Fitting a nanobody to a charged patch on the Clp protease

How can a protein grip a surface made largely of charged side chains and exposed backbone? Water already suits such groups, so a binder that covers them must offer well-placed partners in return. A nanobody faces this problem on the ATP-dependent Clp protease proteolytic subunit, at a site where acidic and basic residues lie close together on helices, strands and loops.

Target sequence: MKIPKLLQMARDNASGSKPLRAESSNGEHTIYLHGVIGGWWGDIDATEFSKALSSITADTIHLRINSPGGDVFDARAMMTAIRQHSAKVVAHVDGLAASAATDVCMACDEVEISQGAFFMIHNAWTVAIGNKADMRETADLLEKVDGAITADYVARSGQSADQVKTWMDAETWFSADEALEHGFVDRIVDAAAKKSTTSNAWNLAAYQNAPKALTEPKSPVVDDAQVKALRNDLERRFSLIEATPA

Starting nanobody: QWQLVESGGGLVQAGGSLRLSCTASGFTISRYVLGWYRQTAGNEREWVAFIYNGGAAEYADSVKGRFTISRDNAKNTVYLQMNSLKPEDTAVYYCAAGVRPLPSGRDSRSDYWGQGTPVTVSS

Folding the sequences together gives this model.
């Protein structure tokens, strides 16, 4: 049996459970959304996100996003938590906001994208288990979810519903400039002020149209294995020198 | 330091026209969505018009059909063409970068706003 695309993406990219990162520095409150959205099988737990968010009493909260997507229902729970919070919530797309991660962005008051980052919209994925009737019910539910997602994108972008549906059906990957042009984000910032994550590529093989910039390592970056091998060799050489009595 | 500077305001008779300009310095508008807001004394700023980087525009109901927002990225300038002006259009007009109207009613921070240009429409 073929593995559902959502589970394939999660298996390829999830690093296992991690505590949700939240920090306060210089009066700034930041929650890091790095990883696959999905409670027990991904990296970002919607319940832990809601707890972290509710614990902040500030005028502005920053969400720093680098995510290949995840579970649409977890993302929608996160959207609700964001919309109910009294603070202004600013999304910062630092490397990638794909799929469910873009839904989270749509609930934020402002969306900022780093130059070189990407923003991807497509029809919702989920996992269904059961007989043929369960599969049909799941498909009907996803159609309603896609409608809700379409409405969120339309409200943010000012694009027609038909145009948004066309992009979602096609799995459209927007560059920072395109995301701004089409109204999905509010501004672009220089990557030099924020860490670029395009070289820390996600495994996007489950997606159909991922750009080569996100799937191919850039030269002339030396392979991590080569760097580790060189370091180990130098350390061995220093150990031999120190261990050699006069 | 980056700035937004509005110009083109003034006194005009009802039914007349004005063209407001807002020029950015210290940054390029090509990286921002752009909008116009206005404020009368004792009231909160209200949204007037918004333009996406791709050229699509949205307008408040009170100005739809009379006002046109446009942008010229090469001149680093956003415009508001105001036609068929009414006395109720009297306000200080502000341009904004990276700020858009949201259902929450929240405003962006003041460092995204110009200083304003007054418009008076006489009856």
């Amino acid at each position: 049996m073929k593995i559902p695309k959502l589970l394939q993406m999660a298996r390829d990219n999830a690093s296992g459970s991690k505590p949700l990162r939240a920090e306060s520095s210089n009066g700034e409150h930041t929650i890091y959304l790095h990883g696959v959205i999905g409670g027990w099988w991904g990296d970002i737990d919607a319940t832990e996100f809601s707890k972290a968010l509710s614990s902040i009493t500030a005028d502005t909260i920053h969400l720093r996003i680098n995510s290949p997507g995840g579970d649409v229902f977890d993302a929608r729970a996160m959207m609700t938590a964001i919309r109910q919070h009294s603070a202004k919530v600013v999304a910062h797309v630092d490397g990638l906001a794909a799929s469910a991660a873009t839904d989270v962005c749509m609930a934020c008051d402002e969306v900022e994208i780093s130059q070189g980052a990407f923003f991807m919209i497509h029809n919702a994925w989920t996992v269904a288990i059961g007989n043929k009737a369960d599969m049909r019910e799941t498909a009907d539910l996803l159609e309603k979810v896609d409608g809700a997602i379409t409405a969120d994108y339309v409200a943010r972008s000012g694009q027609s519903a038909d145009q948004v549906k066309t992009w979602m059906d096609a799995e459209t990957w927007f560059s920072a400039d395109e995301a701004l042009e089409h109204g999905f984000v509010d501004r672009i910032v220089d990557a030099a002020a924020k860490k670029s994550t395009t070289s820390n590529a996600w495994n996007l093989a489950a997606y159909q149209n991922a750009p080569k910039a996100l799937t191919e390592p850039k030269s002339p970056v030396v392979d991590d294995a080569q760097v580790k091998a060189l370091r180990n060799d130098l350390e061995r050489r220093f150990s031999l020198i120190e261990a050699t009595p006069a | 330091q980056w700035q937004l500077v509005e110009s083109g305001g003034g006194l005009v008779q009802a039914g007349g026209s004005l063209r407001l300009s807002c020029t950015a310095s210290g940054f390029t508008i090509s990286r921002y969505v752009l909008g116009w807001y206005r404020q009368t004394a004792g009231n909160e700023r209200e949204w007037v018009a918004f333009i996406y980087n791709g050229g699509a525009a949205e307008y408040a109901d009170s100005v739809k059909g009379r006002f046109t927002i446009s942008r010229d990225n090469a001149k680093n300038t956003v415009y508001l063409q105001m036609n068929s002006l009414k006395p109720e259009d009297t306000a200080v007009y502000y341009c904004a970068a990276g700020v858009r109207p949201l259902p929450s009613g929240r405003d962006s921070r003041s460092d995204y706003w110009g200083q304003g240009t007054p418009v008076t429409v006489s009856s």

Nothing here is measured in a lab: the structures are predicted, and each effect is judged from the computed interface. Residues are numbered sequentially along each chain, with no antibody numbering scheme, and CDR1, CDR2 and CDR3 are the nanobody's three binding loops. Each step makes one mutation in the parent, meaning the best design so far, and compares the two.

Step 1. What happens when Y52N replaces an aromatic ring in CDR2 with a small amide? Result: computed binding goes up. Y52 hydrogen-bonds to the backbone of target S157 and G158 and rests against both, as well as G183. N52 keeps only the bond to S157. A shorter set of contacts does not explain the gain, though the smaller residue may let the nanobody settle more comfortably. Y52N is carried forward.

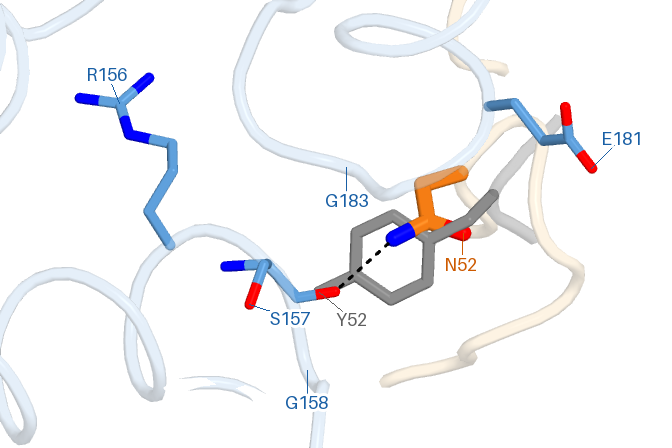
Y52N with the old side chain in gray, the new one in orange, and target R156, S157, G158, E181 and G183 in blue. These views use one predicted model apiece and draw its polar contacts as dashes; the text counts only contacts that most of the models share.

Step 2. How does the design respond when R109A trims a CDR3 arginine to a methyl group? Result: the variant is expected to be a weaker binder. Binder R109 starts out near the like charge of target K88, but in the current parent it forms a salt bridge with target D59. Alanine makes no lasting contact, and losing that charge pair is the likely cost. R109 stays.

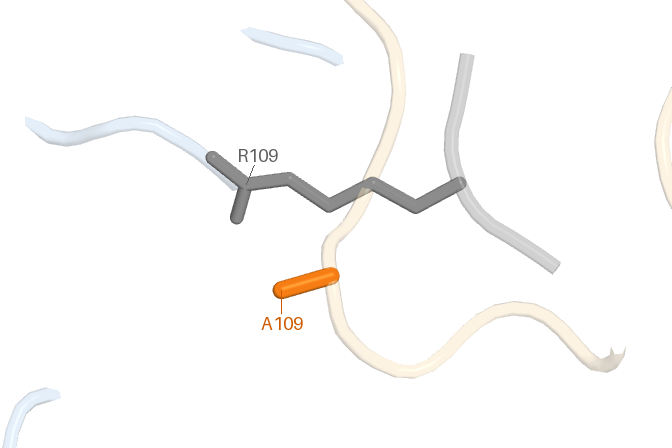
R109A with the old binder laid onto the new pose and no target residue near enough to draw.

Step 3. Back in CDR2, what does the imidazole ring of N52H do? Result: computed binding goes down. H52 keeps the hydrogen bond to the backbone of target S157 and adds packing against S157 and G183. Both histidine and tyrosine touch more of the target than asparagine and both rank below it, which suggests that a ring fits this spot less well. The parent keeps N52.

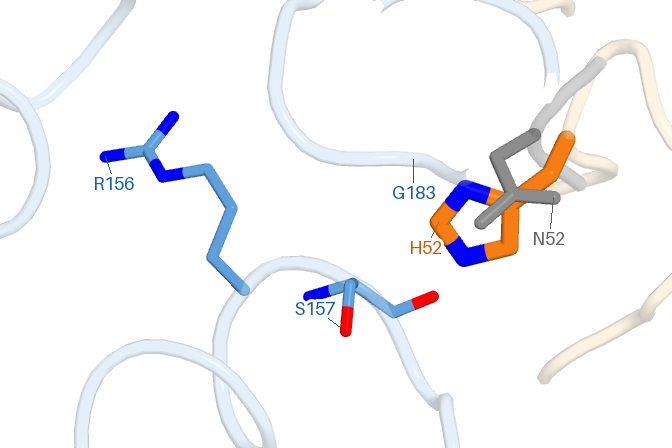
N52H beside target R156, S157 and G183.

Step 4. What follows when R100L trades a charge in CDR3 for a hydrophobic side chain? Result: computed binding drops sharply. Binder R100 forms a salt bridge with target D186, hydrogen-bonds to the backbone of target R156 and lies against both, despite the positive charge of R156. Leucine's side chain can make neither polar link, which may be why the variant has no reliable predicted placement. R100 remains.

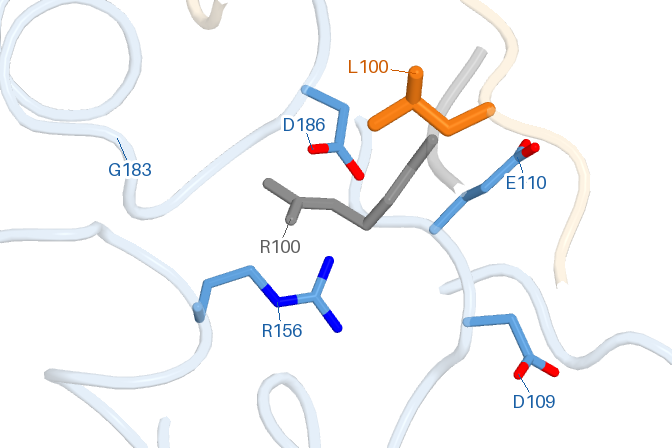
R100L laid onto the parent's pose, with target D109, E110, R156, G183 and D186.

Step 5. G54M gives a CDR2 glycine a long, flexible side chain, with what effect? Result: a much weaker binder is expected. The backbone of G54 hydrogen-bonds directly to the backbone of target E181, whereas the methionine variant cannot be positioned with confidence. Glycine permits close approaches and unusual backbone angles, and this loop may need either. The mutation is dropped.

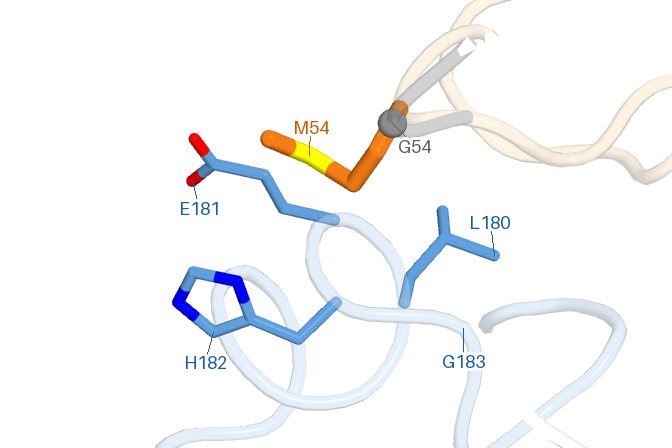
G54M overlaid on the parent's pose near target L180, E181, H182 and G183.

Step 6. In CDR1, how does Y32R, an arginine in place of a tyrosine, compare with the parent? Result: computed binding goes far down. Binder Y32 lies against target R187, and an aromatic ring is generally a good partner for arginine's flat, charged end. The mutation would put two positive charges together instead. That is a plausible cause, although the variant's complex is too uncertain to show it. Y32 is kept.

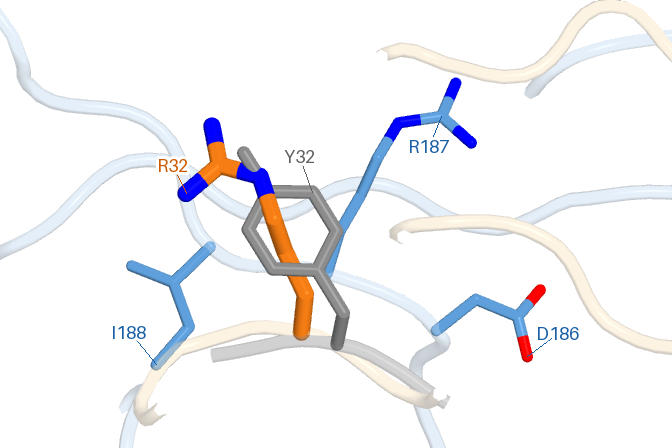
Y32R with target D186, R187 and I188.

Step 7. What comes of S108K, which puts a long, positive side chain into CDR3? Result: this design is expected to be a stronger binder. S108 only grazes target E110, while K108 rests against target D59. Lysine may benefit from an acidic neighbor, but no salt bridge appears. Binder R106 also loses its hydrogen bonds to the backbone of target S86 and A87, and its packing against A87, so the contacts give no clear reason for the gain. Y52N/S108K becomes the parent.

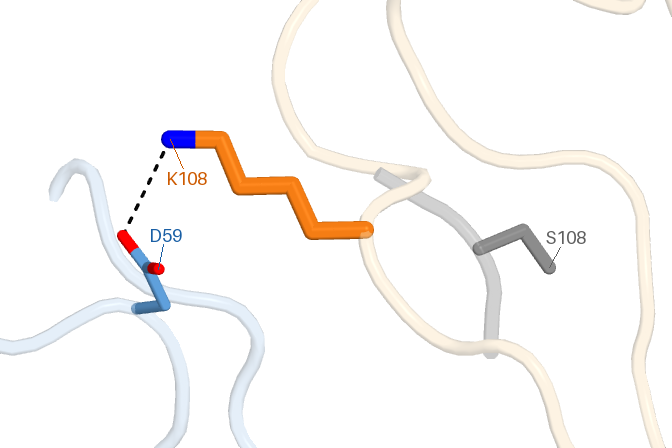
S108K and target D59, with the old binder laid onto the new pose.

Step 8. What if R31G removes a CDR1 side chain altogether? Result: computed binding falls steeply. Binder R31 forms a salt bridge with target D190, hydrogen-bonds to Q115, and both leans on I188 and pairs with its backbone. Glycine could in principle keep the backbone bond, yet no dependable binding arrangement emerges. The side chain probably helps hold the loop in place, and glycine's flexibility may add to the loss. R31 stays.

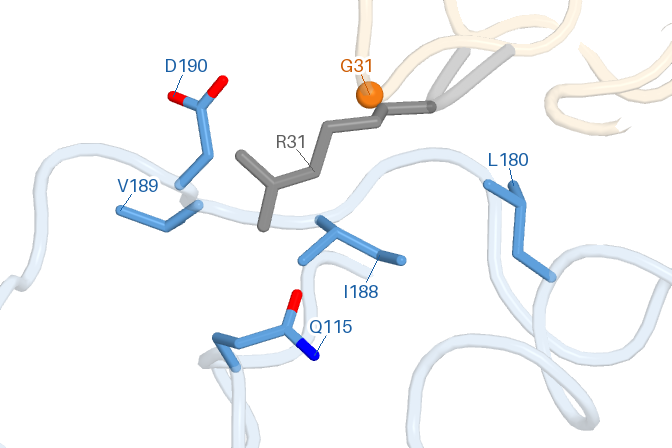
R31G among target Q115, L180, I188, V189 and D190.

Step 9. How does Y32R fare now that the parent carries K108? Result: it is again expected to be a far weaker binder. Y32 still sits against target R187 in the parent, and the arginine variant again lacks a trustworthy placement. The same outcome in two backgrounds supports the idea of a local mismatch with R187. The parent is unchanged.

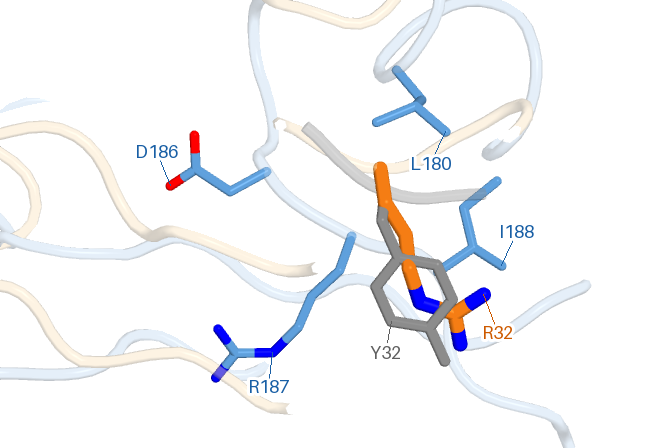
Y32R laid onto the parent's pose, with target L180, D186, R187 and I188.

Step 10. What does N53R, a longer and charged residue in CDR2, do? Result: computed binding goes down by a wide margin. Binder N53 nestles against the hydrophobic target residue L180, and with arginine there the prediction finds no convincing fit. The new side chain may be too bulky, or its charge may be costly beside a leucine. One substitution cannot separate these explanations. N53 is retained.

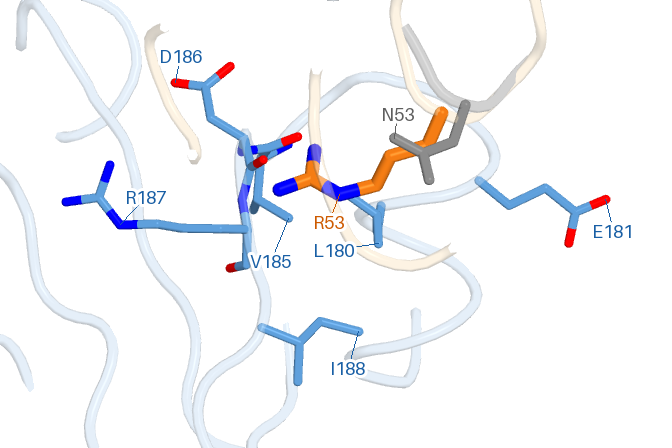
N53R overlaid on the parent's pose near target L180, E181 and V185 through I188.

Step 11. With R31W, how does a large aromatic residue compare with arginine in CDR1? Result: the variant is expected to be a much weaker binder. The parent's contacts with target Q115, I188 and D190 give way to an uncertain complex. Tryptophan offers plenty of surface but cannot form a salt bridge with D190. Since both glycine and tryptophan fare badly, arginine's charge and hydrogen bonding probably matter more than bulk. R31 is kept.

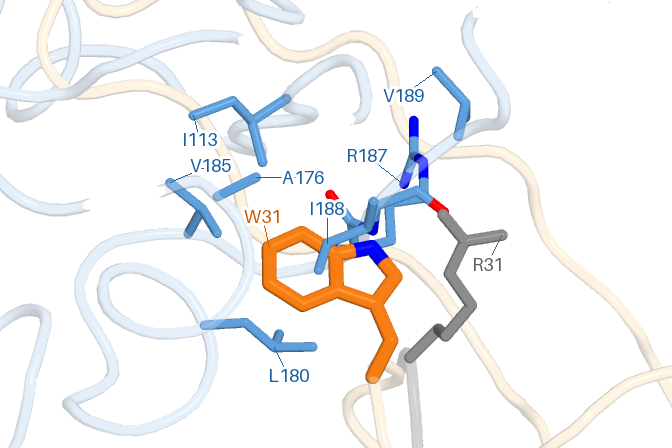
R31W laid onto the parent's pose, with target residues including L180, R187, I188 and V189.

Step 12. What happens when R100Q puts a polar but neutral side chain into CDR3? Result: there is a large fall in computed binding. In this parent, R100 packs against target R156 and D186 and forms its salt bridge with D186. Glutamine can donate hydrogen bonds, but it is shorter and uncharged, and the variant has no well-defined position on the target. Polarity alone seems insufficient, and R100 stays.

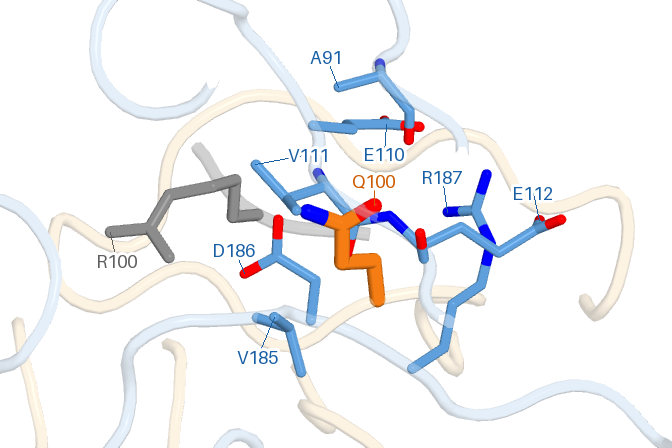
R100Q overlaid on the parent's pose, with target residues including E110, V185, D186 and R187.

Step 13. How does V33H, exchanging a small branched residue in CDR1 for a polar ring, turn out? Result: computed binding goes down sharply. Binder V33 pairs backbone to backbone with target D186 and also presses against it. The histidine variant cannot be placed reliably. Backbone pairing needs the two chains close together, so a larger side chain could disrupt it by holding them apart. The parent keeps V33.

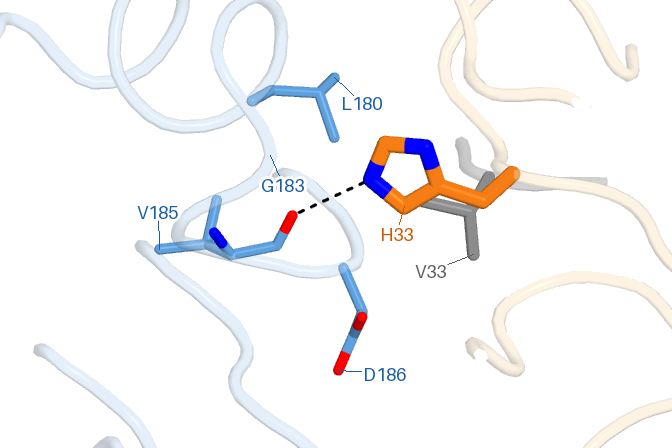
V33H beside target L180, G183, V185 and D186.

Step 14. What about the same ring in CDR2, through A56H? Result: a stronger binder is expected. A56 makes only glancing contact with target S157, whereas H56 reaches G158 and lies against it. A target glycine leaves its backbone accessible, and the ring may gain by covering surface that alanine cannot reach. The parent is now Y52N/A56H/S108K.

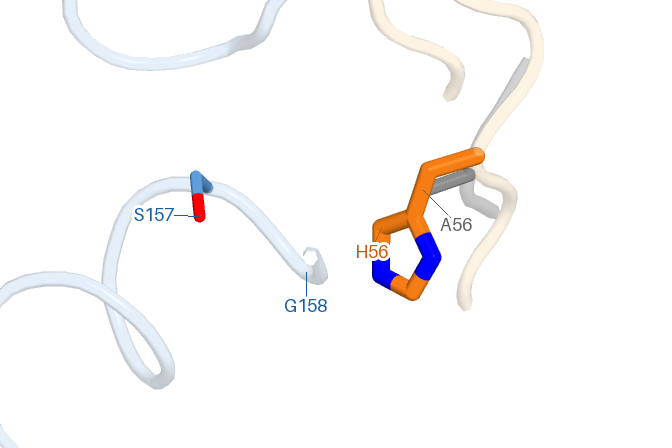
A56H with target S157 and G158.

Step 15. How does histidine do in CDR3, as R100H? Result: computed binding goes far down. H100 hydrogen-bonds to target D186 and packs against it, but arginine's salt bridge is gone, along with its backbone hydrogen bond and packing at target R156. Binder R106 also loses a hydrogen bond to the backbone of target R83. Histidine is mostly neutral, so this result, like those for leucine and glutamine, points to a need for arginine's charge, its reach or both. R100 remains.

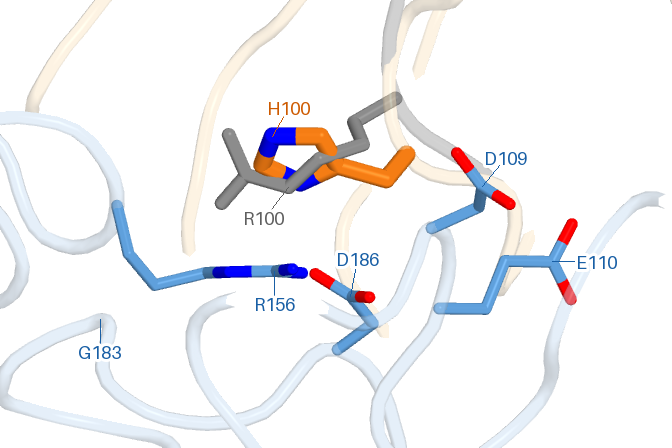
R100H among target D109, E110, R156, G183 and D186.

Step 16. What does K108S, restoring the starting serine in CDR3, do in this parent? Result: computed binding is essentially unchanged. K108 now rests against target K88 instead of D59, and S108 has no consistent partner. The lysine's shifting contacts suggest that it is no fixed anchor and that its earlier advantage depends on the rest of the design. The parent keeps K108.

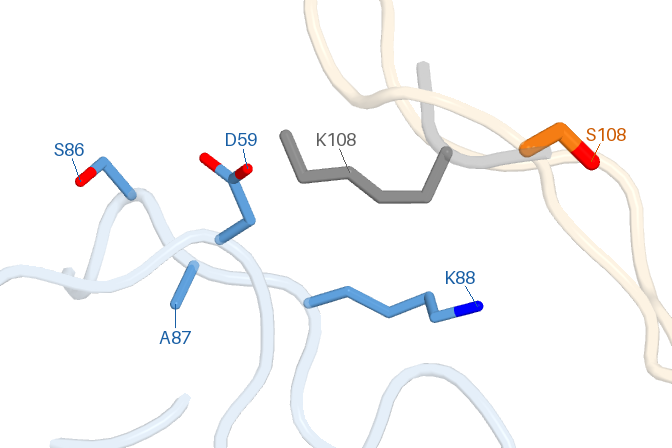
K108S near target D59, S86, A87 and K88.

The best design of the series is Y52N/A56H/S108K. It is expected to be a much stronger binder than the starting nanobody, although its interface is predicted with only moderate confidence.

Final nanobody: QWQLVESGGGLVQAGGSLRLSCTASGFTISRYVLGWYRQTAGNEREWVAFINNGGHAEYADSVKGRFTISRDNAKNTVYLQMNSLKPEDTAVYYCAAGVRPLPSGRDKRSDYWGQGTPVTVSS

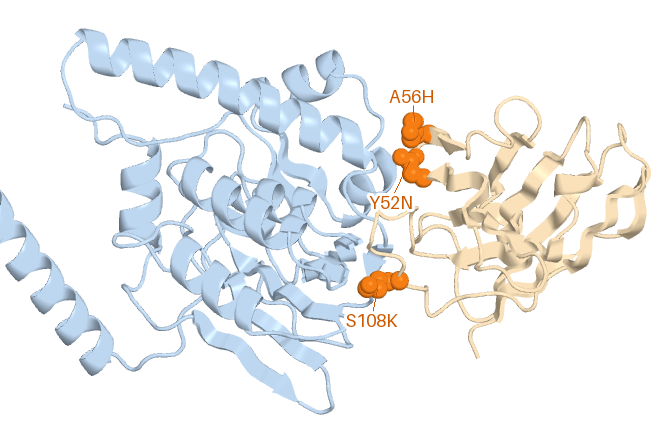
The whole final complex, with the target in pale blue, the binder in pale orange and the side chains of Y52N/A56H/S108K as orange spheres.

What, then, does this target want from a binder? The predictions favor a grip centered on the target stretch from D186 to D190. Binder R100 and R31 supply long, positive side chains for those two aspartates, Y32 sets a ring against target R187, and the backbones of V33 and R31 pair with target D186 and I188. Further along CDR3, arginine is preferred to alanine at position 109. Binder L102 and R106 both meet target D109, with R106 forming a salt bridge there and bonding to nearby backbone, though no step tests either residue.

In CDR2, the predictions favor compact asparagines at 52 and 53, glycine at 54 against the backbone of target E181, and histidine at 56 over target G158. Binder position 108 takes lysine or serine about equally well in the final design. The changes to avoid are neutral replacements for R31 or R100, arginine at 32 or 53, a ring at 52, and added bulk at 33 or 54, where the two backbones meet.